# Designing an antibody Fv against a LexA repressor DNA-binding domain

The target is a LexA repressor DNA-binding domain-containing protein from unclassified Candidatus Omnitrophota, possibly just one domain of it. Its site spans helical residues, including His8, Arg9, Gln12, Phe16, Lys31, Glu32, Ala35, Ala36, Ser44 and Lys48, and loop residues such as Ala38, Ile39, Asn40 and Pro80.

Target sequence: MGNNHLTHRQAQIYNFLKEYFSKNRKSPYLKEIQAACAINSHKSVIDKLVALERKGYIKRKLNKHRSIRLLARKEETIAP

Starting Fv: VH: EVQLVQSGAELKKPGESLKISCKASGYDSILLTIVWVRQMPGEGLEWMGSIAPLISLKRYSLSFEGRVTFSVDKSTTTAYLQWSSLKVSDSAIYYCARATEASDDSLVIDPWGQGTLVTVSS VL: DIVMTQSPSSLSASVGDRVTITCRASQSISNYLNWYQQKPGKAPKVLIYAADNLQSGIPSRFSGSGSGSHFTLTISSLQPEDFATYYCQEYFFGEPFTFGQGTKVEIK

Folding the sequences together gives this model.
Amino acid sequence: MGNNHLTHRQAQIYNFLKEYFSKNRKSPYLKEIQAACAINSHKSVIDKLVALERKGYIKRKLNKHRSIRLLARKEETIAP
Amino acid sequence: EVQLVQSGAELKKPGESLKISCKASGYDSILLTIVWVRQMPGEGLEWMGSIAPLISLKRYSLSFEGRVTFSVDKSTTTAYLQWSSLKVSDSAIYYCARATEASDDSLVIDPWGQGTLVTVSS
Amino acid sequence: DIVMTQSPSSLSASVGDRVTITCRASQSISNYLNWYQQKPGKAPKVLIYAADNLQSGIPSRFSGSGSGSHFTLTISSLQPEDFATYYCQEYFFGEPFTFGQGTKVEIK
């Protein structure tokens, strides 16, 4: 995969995903990600998830609810 | 367009409870992240914490944890700030506001409610 | 925690003056900084986001600059309606949000 540095907002989503999976056995709905990270636009949350997938942090299925999966092999460098 | 309308001014005595409201209206209100901000008389803005009602996420600043409670009634899209026992030092203006993106990688606090003046005196 | 320090704490200036307010962060926060204006008796409103982006509807005499740990709000020609208190606010980690202590601008 390419450059795996996350922007601060991308890192916030990734951290939420890790916490959500740790507490649940399923991926969150997009609306839950939006609420947790103060993302008011559906397009904005999708663009950030696309970036996370491109950078190798997650996999997801297009137009499927609860389809996000974490990729466990990345060294995590999270920009504060 | 999102609007936040807060309940009116309160005059209370020490030891009394209080619950003030922040009603959200406008597009996509249920996704709001509501922040609470205190402004003591003649002083600056102080972040108290936030609530994201869809996922029941609450965050409190250390200064306010255990002293106030945030809640939301989703059916009326109304956020609440409450005290179980007011102190004179709780006298302040309390704002609710929305945390939202201004661009792809930016957050702002916008809009703000008009503020609720709380005066606690014996 | 990030500490935001504004200077000056207050200033007096005449209509037409160029006013400069600075905000210093205790660590680098890139450009994750906003500026707000609060007039007496009113809620704050955002002026500048992401250090140097003017919010829609804000007059062009307001501008922001800086990155890292040193930021500046400039009013190029002070107007009577600019009598207010100005706050910087960081969002580097998202929440918590930290405000500077404020800068009160008074008209001479």
């Amino acid at each position: 995969m390419g450059n795996n540095h996350l922007t601060h907002r991308q890192a916030q989503i990734y951290n939420f995903l890790k916490e959500y999976f740790s507490k649940n056995r399923k991926s969150p709905y997009l609306k839950e990600i939006q609420a947790a990270c103060a993302i008011n636009s559906h397009k904005s949350v999708i663009d950030k998830l696309v970036a996370l997938e491109r950078k190798g942090y997650i996999k997801r299925k297009l137009n499927k609810h609860r389809s996000i999966r974490l990729l466990a092999r990345k060294e995590e460098t999270i920009a504060p | 367009e999102v609007q936040l309308v807060q309940s009116g001014a309160e005059l209370k005595k020490p030891g009394e409870s209080l619950k003030i409201s922040c009603k959200a209206s406008g597009y996509d209100s249920i996704l709001l992240t509501i922040v609470w901000v205190r402004q003591m008389p003649g002083e600056g803005l102080e972040w108290m914490g936030s609530i994201a009602p869809l996922i029941s996420l609450k965050r409190y600043s250390l200064s306010f944890e255990g002293r106030v409670t945030f809640s939301v009634d989703k059916s009326t899209t109304t956020a609440y700030l409450q005290w179980s026992s007011l102190k004179v030092s709780d006298s302040a203006i309390y704002y609710c506001a929305r945390a939202t993106e201004a661009s792809d990688d930016s957050l702002v606090i916008d809009p703000w409610g008009q503020g609720t003046l709380v005066t606690v005196s014996s | 925690d990030i500490v935001m320090t504004q200077s000056p704490s207050s200033l007096s200036a005449s209509v037409g003056d160029r006013v400069t307010i600075t905000c210093r962060a205790s660590q680098s926060i890139s450009n994750y900084l906003n500026w707000y204006q609060q007039k007496p008796g009113k809620a704050p409103k955002v002026l500048i986001y992401a250090a140097d982006n003017l919010q829609s509807g804000i007059p062009s005499r307001f501008s922001g600059s800086g990155s890292g740990s040193h930021f500046t709000l400039t009013i190029s020609s002070l107007q009577p309606e600019d009598f207010a208190t100005y706050y910087c606010q960081e969002y580097f980690f998202g929440e918590p949000f930290t405000f500077g202590q404020g800068t009160k601008v008074e008209i001479k």

All structures and binding effects here come from prediction, not laboratory measurement. Numbering is sequential along each chain. Antibody residues are marked VH or VL, and unmarked residues belong to the target. Each variant is compared with the current lead, initially the starting Fv.

## Variant 1

Q: How does VH p.Glu101Gln + VL p.Phe93Asn fare?

A: Predicted binding is reduced. In the lead, VH Glu101 in CDR-H3 forms salt bridges with Arg9 and Lys48, hydrogen-bonds to Ser44 and packs against Arg9 and Ile39. VL Phe93 in CDR-L3 bonds to Gln12 through its backbone. The variant cannot be placed reliably. Losing the negative charge between basic residues is a plausible cause, though the mutations are not separated.

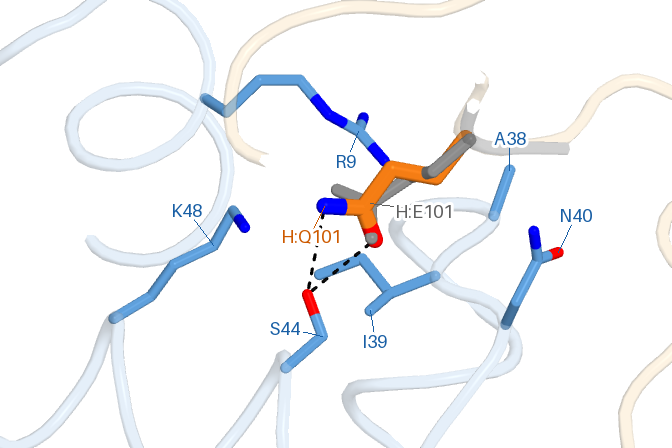
VH p.Glu101Gln with Arg9, Lys48 and their neighbors, showing the old side chain in gray, the new in orange and target residues in blue. Throughout, dashed lines are the polar contacts of just the one model drawn; some don't hold up in repeat predictions, and the text doesn't count them.

## Variant 2

Q: What follows from VL p.Phe92Tyr + VL p.Phe93Glu?

A: Predicted binding is essentially unchanged, so the lead stays. VL Tyr92 keeps the phenylalanine's packing against His8 but not Pro80. VL Glu93 only grazes Gln12, without the earlier backbone hydrogen bond. These lost CDR-L3 contacts appear dispensable here.

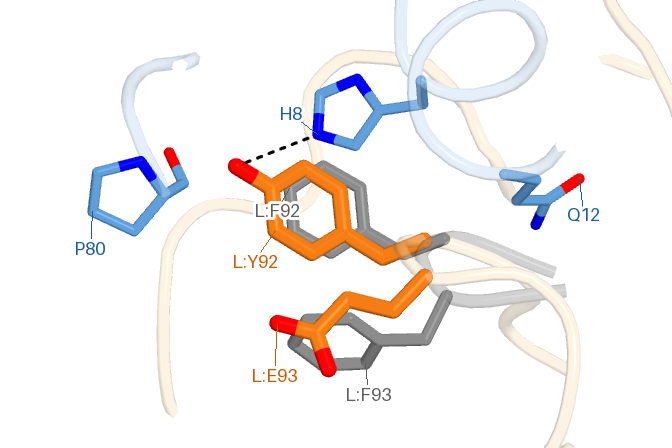
VL p.Phe92Tyr + VL p.Phe93Glu with His8, Gln12 and Pro80.

## Variant 3

Q: What does VL p.Tyr32Asn do?

A: It performs about equally in silico and is not adopted. VL Tyr32 in CDR-L1 packs against His8 and hydrogen-bonds to it. The variant's pose is uncertain, so whether the smaller asparagine replaces either contact is unknown.

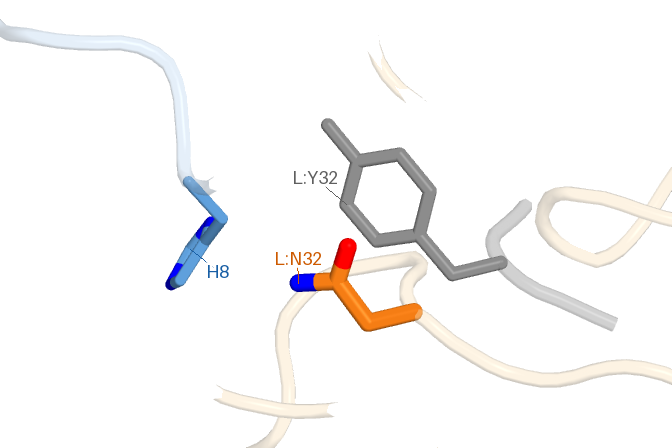
VL p.Tyr32Asn with His8.

## Variant 4

Q: How does VH p.Leu31Glu + VH p.Thr100Val compare?

A: It underperforms in silico. VH Leu31 in CDR-H1 originally rests against Lys31, and VH Thr100 in CDR-H3 hydrogen-bonds to Asn40. No dependable pose emerges afterward. Glutamate might complement lysine's charge but offers less nonpolar surface, while valine lacks threonine's hydroxyl. Either could contribute.

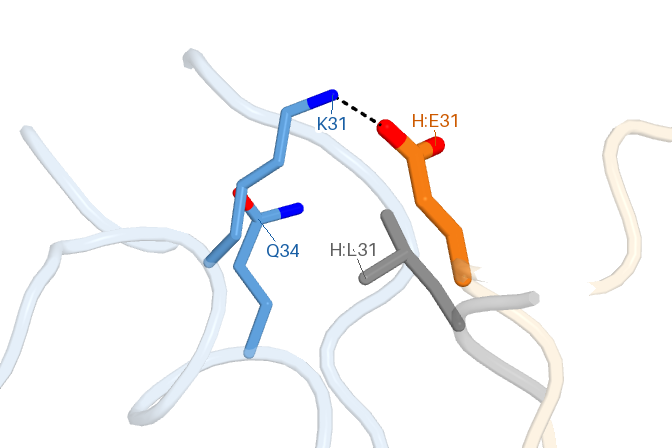
VH p.Leu31Glu with Lys31 and Gln34.

## Variant 5

Q: What is the effect of VH p.Leu31Phe + VL p.Tyr32Phe?

A: The pair is predicted to destabilize the complex. It puts a bulkier ring where VH Leu31 meets Lys31 and removes the hydroxyl from VL Tyr32, the partner of His8. Without a trustworthy pose, the cause remains open, although variant 3 suggests that the tyrosine is not essential.

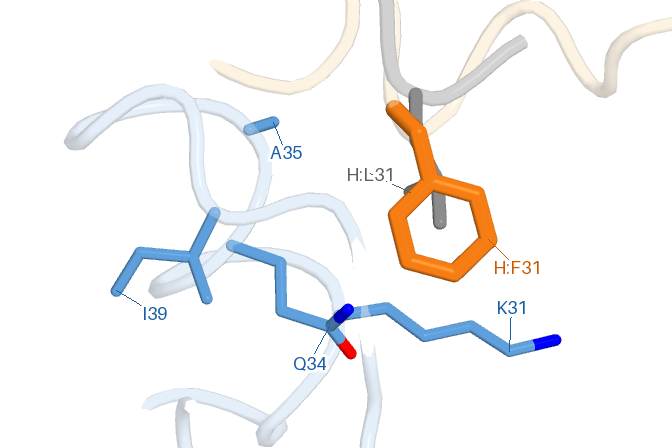
VH p.Leu31Phe with Lys31, Gln34, Ala35 and Ile39.

## Variant 6

Q: How does VH p.Thr100Arg perform?

A: Predicted affinity stays about level, and the lead is retained. The hydrogen bond to Asn40 disappears, and the arginine merely brushes Ala38 and Asn40. That bond therefore seems a minor contributor, making its loss a less likely explanation for variant 4.

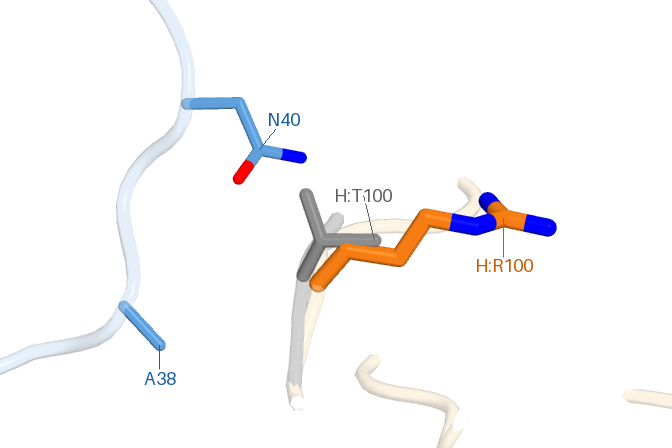
VH p.Thr100Arg with Ala38 and Asn40.

## Variant 7

Q: What happens with VH p.Thr33Asn + VH p.Ala99Leu?

A: This pair is expected to enhance affinity and becomes the current lead. In CDR-H1, VH Asn33 preserves threonine's hydrogen bond to the Ala35 backbone. In CDR-H3, VH Leu99 packs against Ala38, which alanine scarcely reached. A longer nonpolar side chain plausibly fills space beside that small residue, though neither mutation is tested alone.

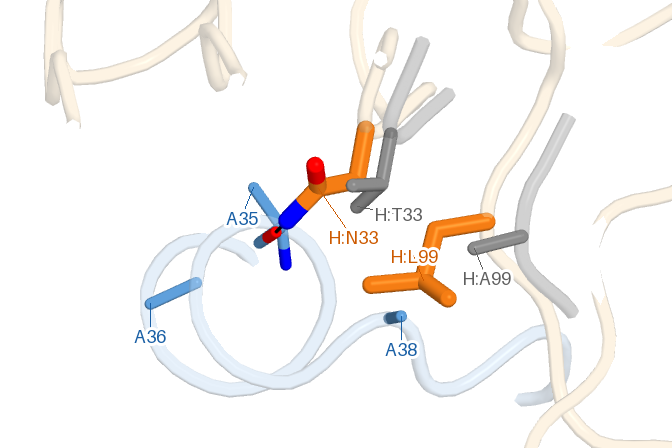
VH p.Thr33Asn + VH p.Ala99Leu with Ala35, Ala36 and Ala38.

## Variant 8

Q: What does VL p.Glu95Leu do?

A: It outperforms the lead in silico and is carried forward. Neither side chain at this CDR-L3 position touches the target consistently, and VH Asp105 loses its packing against Arg9. The contacts do not explain the gain.

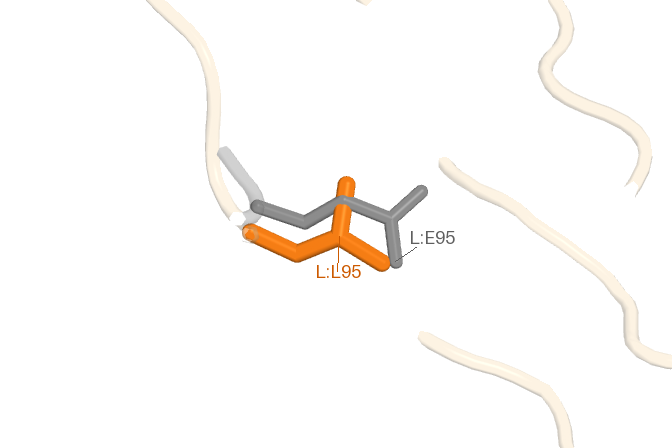
VL p.Glu95Leu, with no target residue near enough to draw.

## Variant 9

Q: How does VH p.Leu107Lys + VL p.Phe92Ser fare?

A: Predicted binding is sharply reduced. In the lead, VH Leu107 in CDR-H3 lies against Arg9, while VL Phe92 packs against His8 and Pro80 and bonds to His8 through its backbone. The variant has no reliable pose. Lysine may repel Arg9, and serine cannot supply a ring's packing surface, but their shares are unknown.

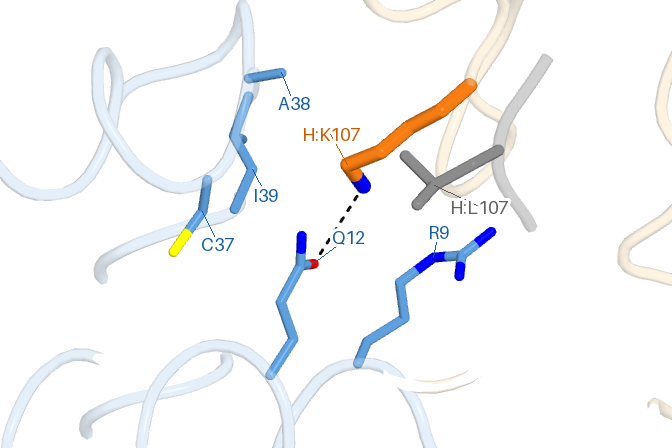
VH p.Leu107Lys with Arg9, Gln12, Cys37, Ala38 and Ile39.

## Variant 10

Q: What follows from VH p.Ser106Thr?

A: It is expected to reduce affinity. Both serine and threonine at this CDR-H3 position only skim Arg9. Elsewhere, the salt bridge from VH Arg59 to Glu19 and the backbone bond from VL Phe92 to His8 disappear. Meanwhile, VH Asp105 packs against Arg9 again and VL Tyr32 hydrogen-bonds to His8. These mixed shifts offer no clear explanation.

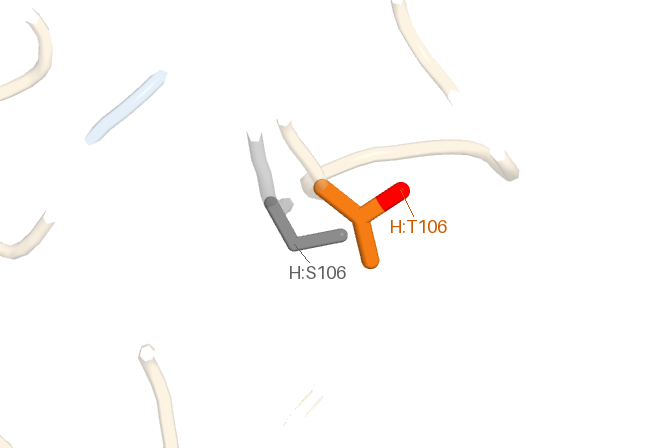
VH p.Ser106Thr, with no target residue in drawing range.

## Variant 11

Q: How does VH p.Leu31Phe + VH p.Asn33Leu compare?

A: It underperforms in silico. VH Phe31 still packs against Lys31. VH Leu33 keeps contact with Ala38 but loses the hydrogen bonds that asparagine makes in the current lead to the Ala35 and Ala36 backbones. VH Leu57 also leaves Ala36, VH Leu99 leaves Ala38, and the VL Phe92 backbone bond moves from His8 to Gln12, while VH Asp105 regains Arg9.

Exposed backbone probably suits a polar partner better than leucine. However, VH Phe31 also appears in variant 5 and may share responsibility.

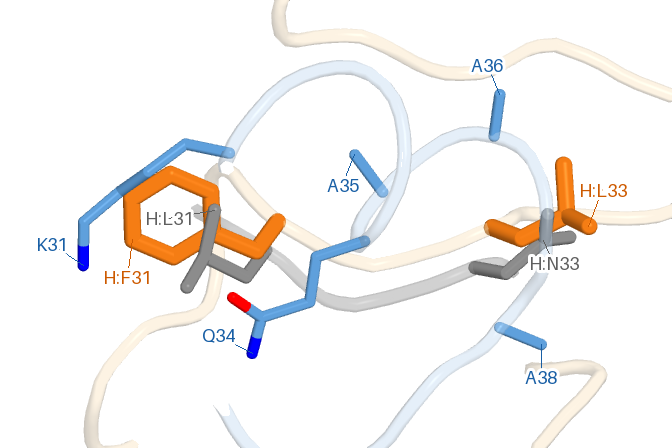
VH p.Leu31Phe + VH p.Asn33Leu with Lys31, Gln34, Ala35, Ala36 and Ala38.

## Variant 12

Q: What is the effect of VH p.Ser29Ala + VL p.Pro96Arg?

A: Predicted binding is improved, making this the current lead. Neither position, in CDR-H1 and CDR-L3 respectively, has a persistent target contact before or after. The salt bridge from VH Arg59 to Glu19 is lost, so it seems nonessential. Altered loop shape could be responsible, but the contacts give no reason for the gain.

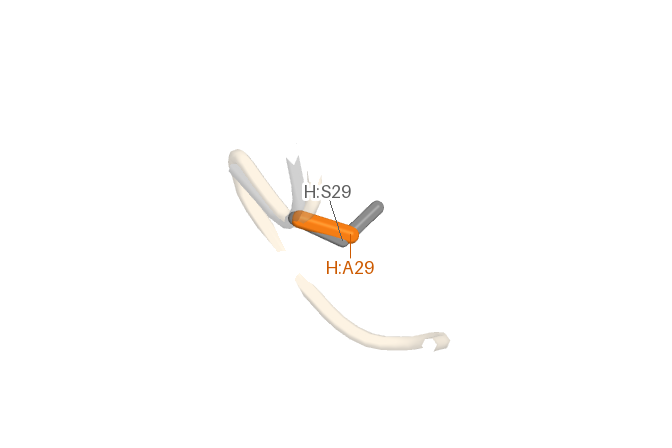
VH p.Ser29Ala, with no target residue close enough to show.

## Variant 13

Q: What happens with VH p.Arg59Lys + VH p.Glu101Arg?

A: The pair is predicted to destabilize the complex severely. In the lead, VH Arg59 in CDR-H2 hydrogen-bonds to the Ala36 backbone. VH Glu101 bridges Arg9 and Lys48, packs against Arg9 and Ile39, and makes a backbone bond to Asn40. The variant cannot be positioned with confidence. Charge reversal probably turns attraction into repulsion, consistent with the milder setback when variant 1 neutralizes this position. Both variants, however, carry another mutation.

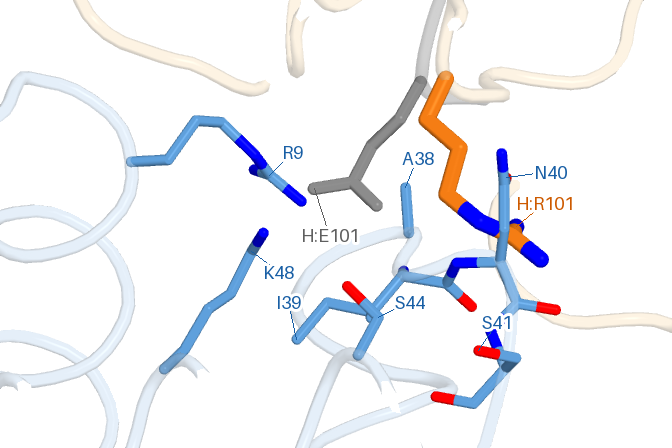
VH p.Glu101Arg overlaid on the earlier design's pose, with Arg9, Lys48 and their neighbors.

## Variant 14

Q: How does VH p.Pro53Ile + VH p.Asp104Glu perform?

A: It is expected to enhance affinity and takes over as lead. VH position 53 in CDR-H2 makes no lasting target contact either way. In CDR-H3, VH Glu104 keeps the backbone bond to Lys48 and restores a salt bridge that aspartate makes in the starting Fv but not in the preceding lead. Glutamate's longer reach may help, although an indirect contribution from isoleucine is possible.

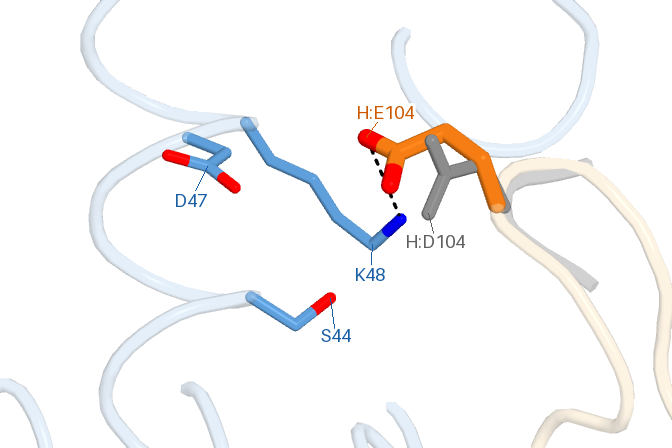
VH p.Asp104Glu with Ser44, Asp47 and Lys48.

## Variant 15

Q: What does VH p.Ser106Thr do in this background?

A: Predicted binding is about the same, and the lead stands. Either residue again makes only glancing contact with Arg9. The contrast with variant 10 suggests that the effect depends on the surrounding sequence.

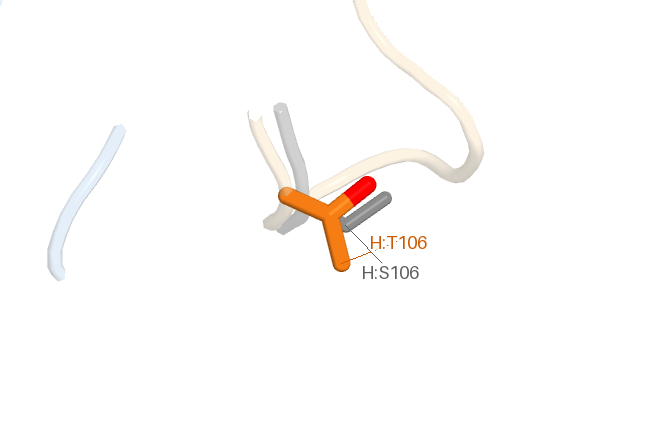
VH p.Ser106Thr, with no target residue near enough to draw.

## What the target wants

Variant 14 is the best overall and far outperforms the starting Fv in silico, although its modelled interface is only moderately confident. It carries VH p.Ser29Ala + p.Thr33Asn + p.Pro53Ile + p.Ala99Leu + p.Asp104Glu and VL p.Glu95Leu + p.Pro96Arg.

Final Fv: VH: EVQLVQSGAELKKPGESLKISCKASGYDAILLNIVWVRQMPGEGLEWMGSIAILISLKRYSLSFEGRVTFSVDKSTTTAYLQWSSLKVSDSAIYYCARLTEASEDSLVIDPWGQGTLVTVSS VL: DIVMTQSPSSLSASVGDRVTITCRASQSISNYLNWYQQKPGKAPKVLIYAADNLQSGIPSRFSGSGSGSHFTLTISSLQPEDFATYYCQEYFFGLRFTFGQGTKVEIK

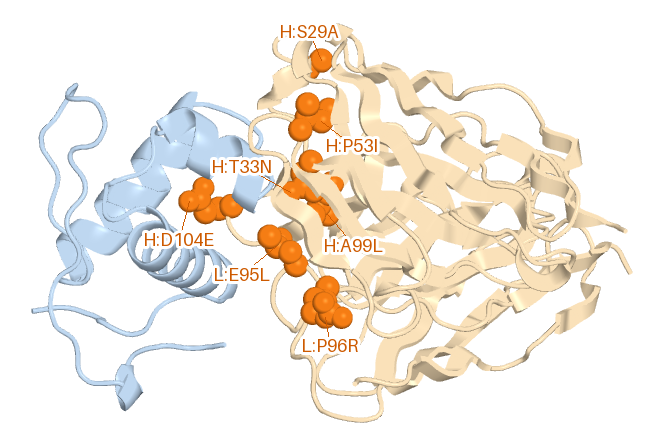
The final complex, with the target in pale blue, the Fv in pale orange and side chains that differ from the start as orange spheres.

The predictions favor acidic side chains facing Arg9 and Lys48, supplied by VH Glu101 and Glu104, with nonpolar VH Leu107 against Arg9. Along Ala35 to Ala38, they favor polar VH Asn33 for backbone hydrogen bonds and VH Leu99 for packing.

VH Leu31 covers Lys31, while VH Leu54, Ile55 and Leu57, never varied, pack across Phe16 and the helix from Lys31 to Ala36. An aromatic residue at VL 92 appears to suit His8. VL Leu95 and the pairing of VH Ala29 with VL Arg96 are favored without steady target contact.

The predictions discourage removing the charge at VH 101, placing positive charge at VH 101 or 107, making VH 33 nonpolar, shrinking VL 92 to serine, or replacing VH Leu31 with glutamate or phenylalanine. Each warning rests on paired mutations and remains an inference.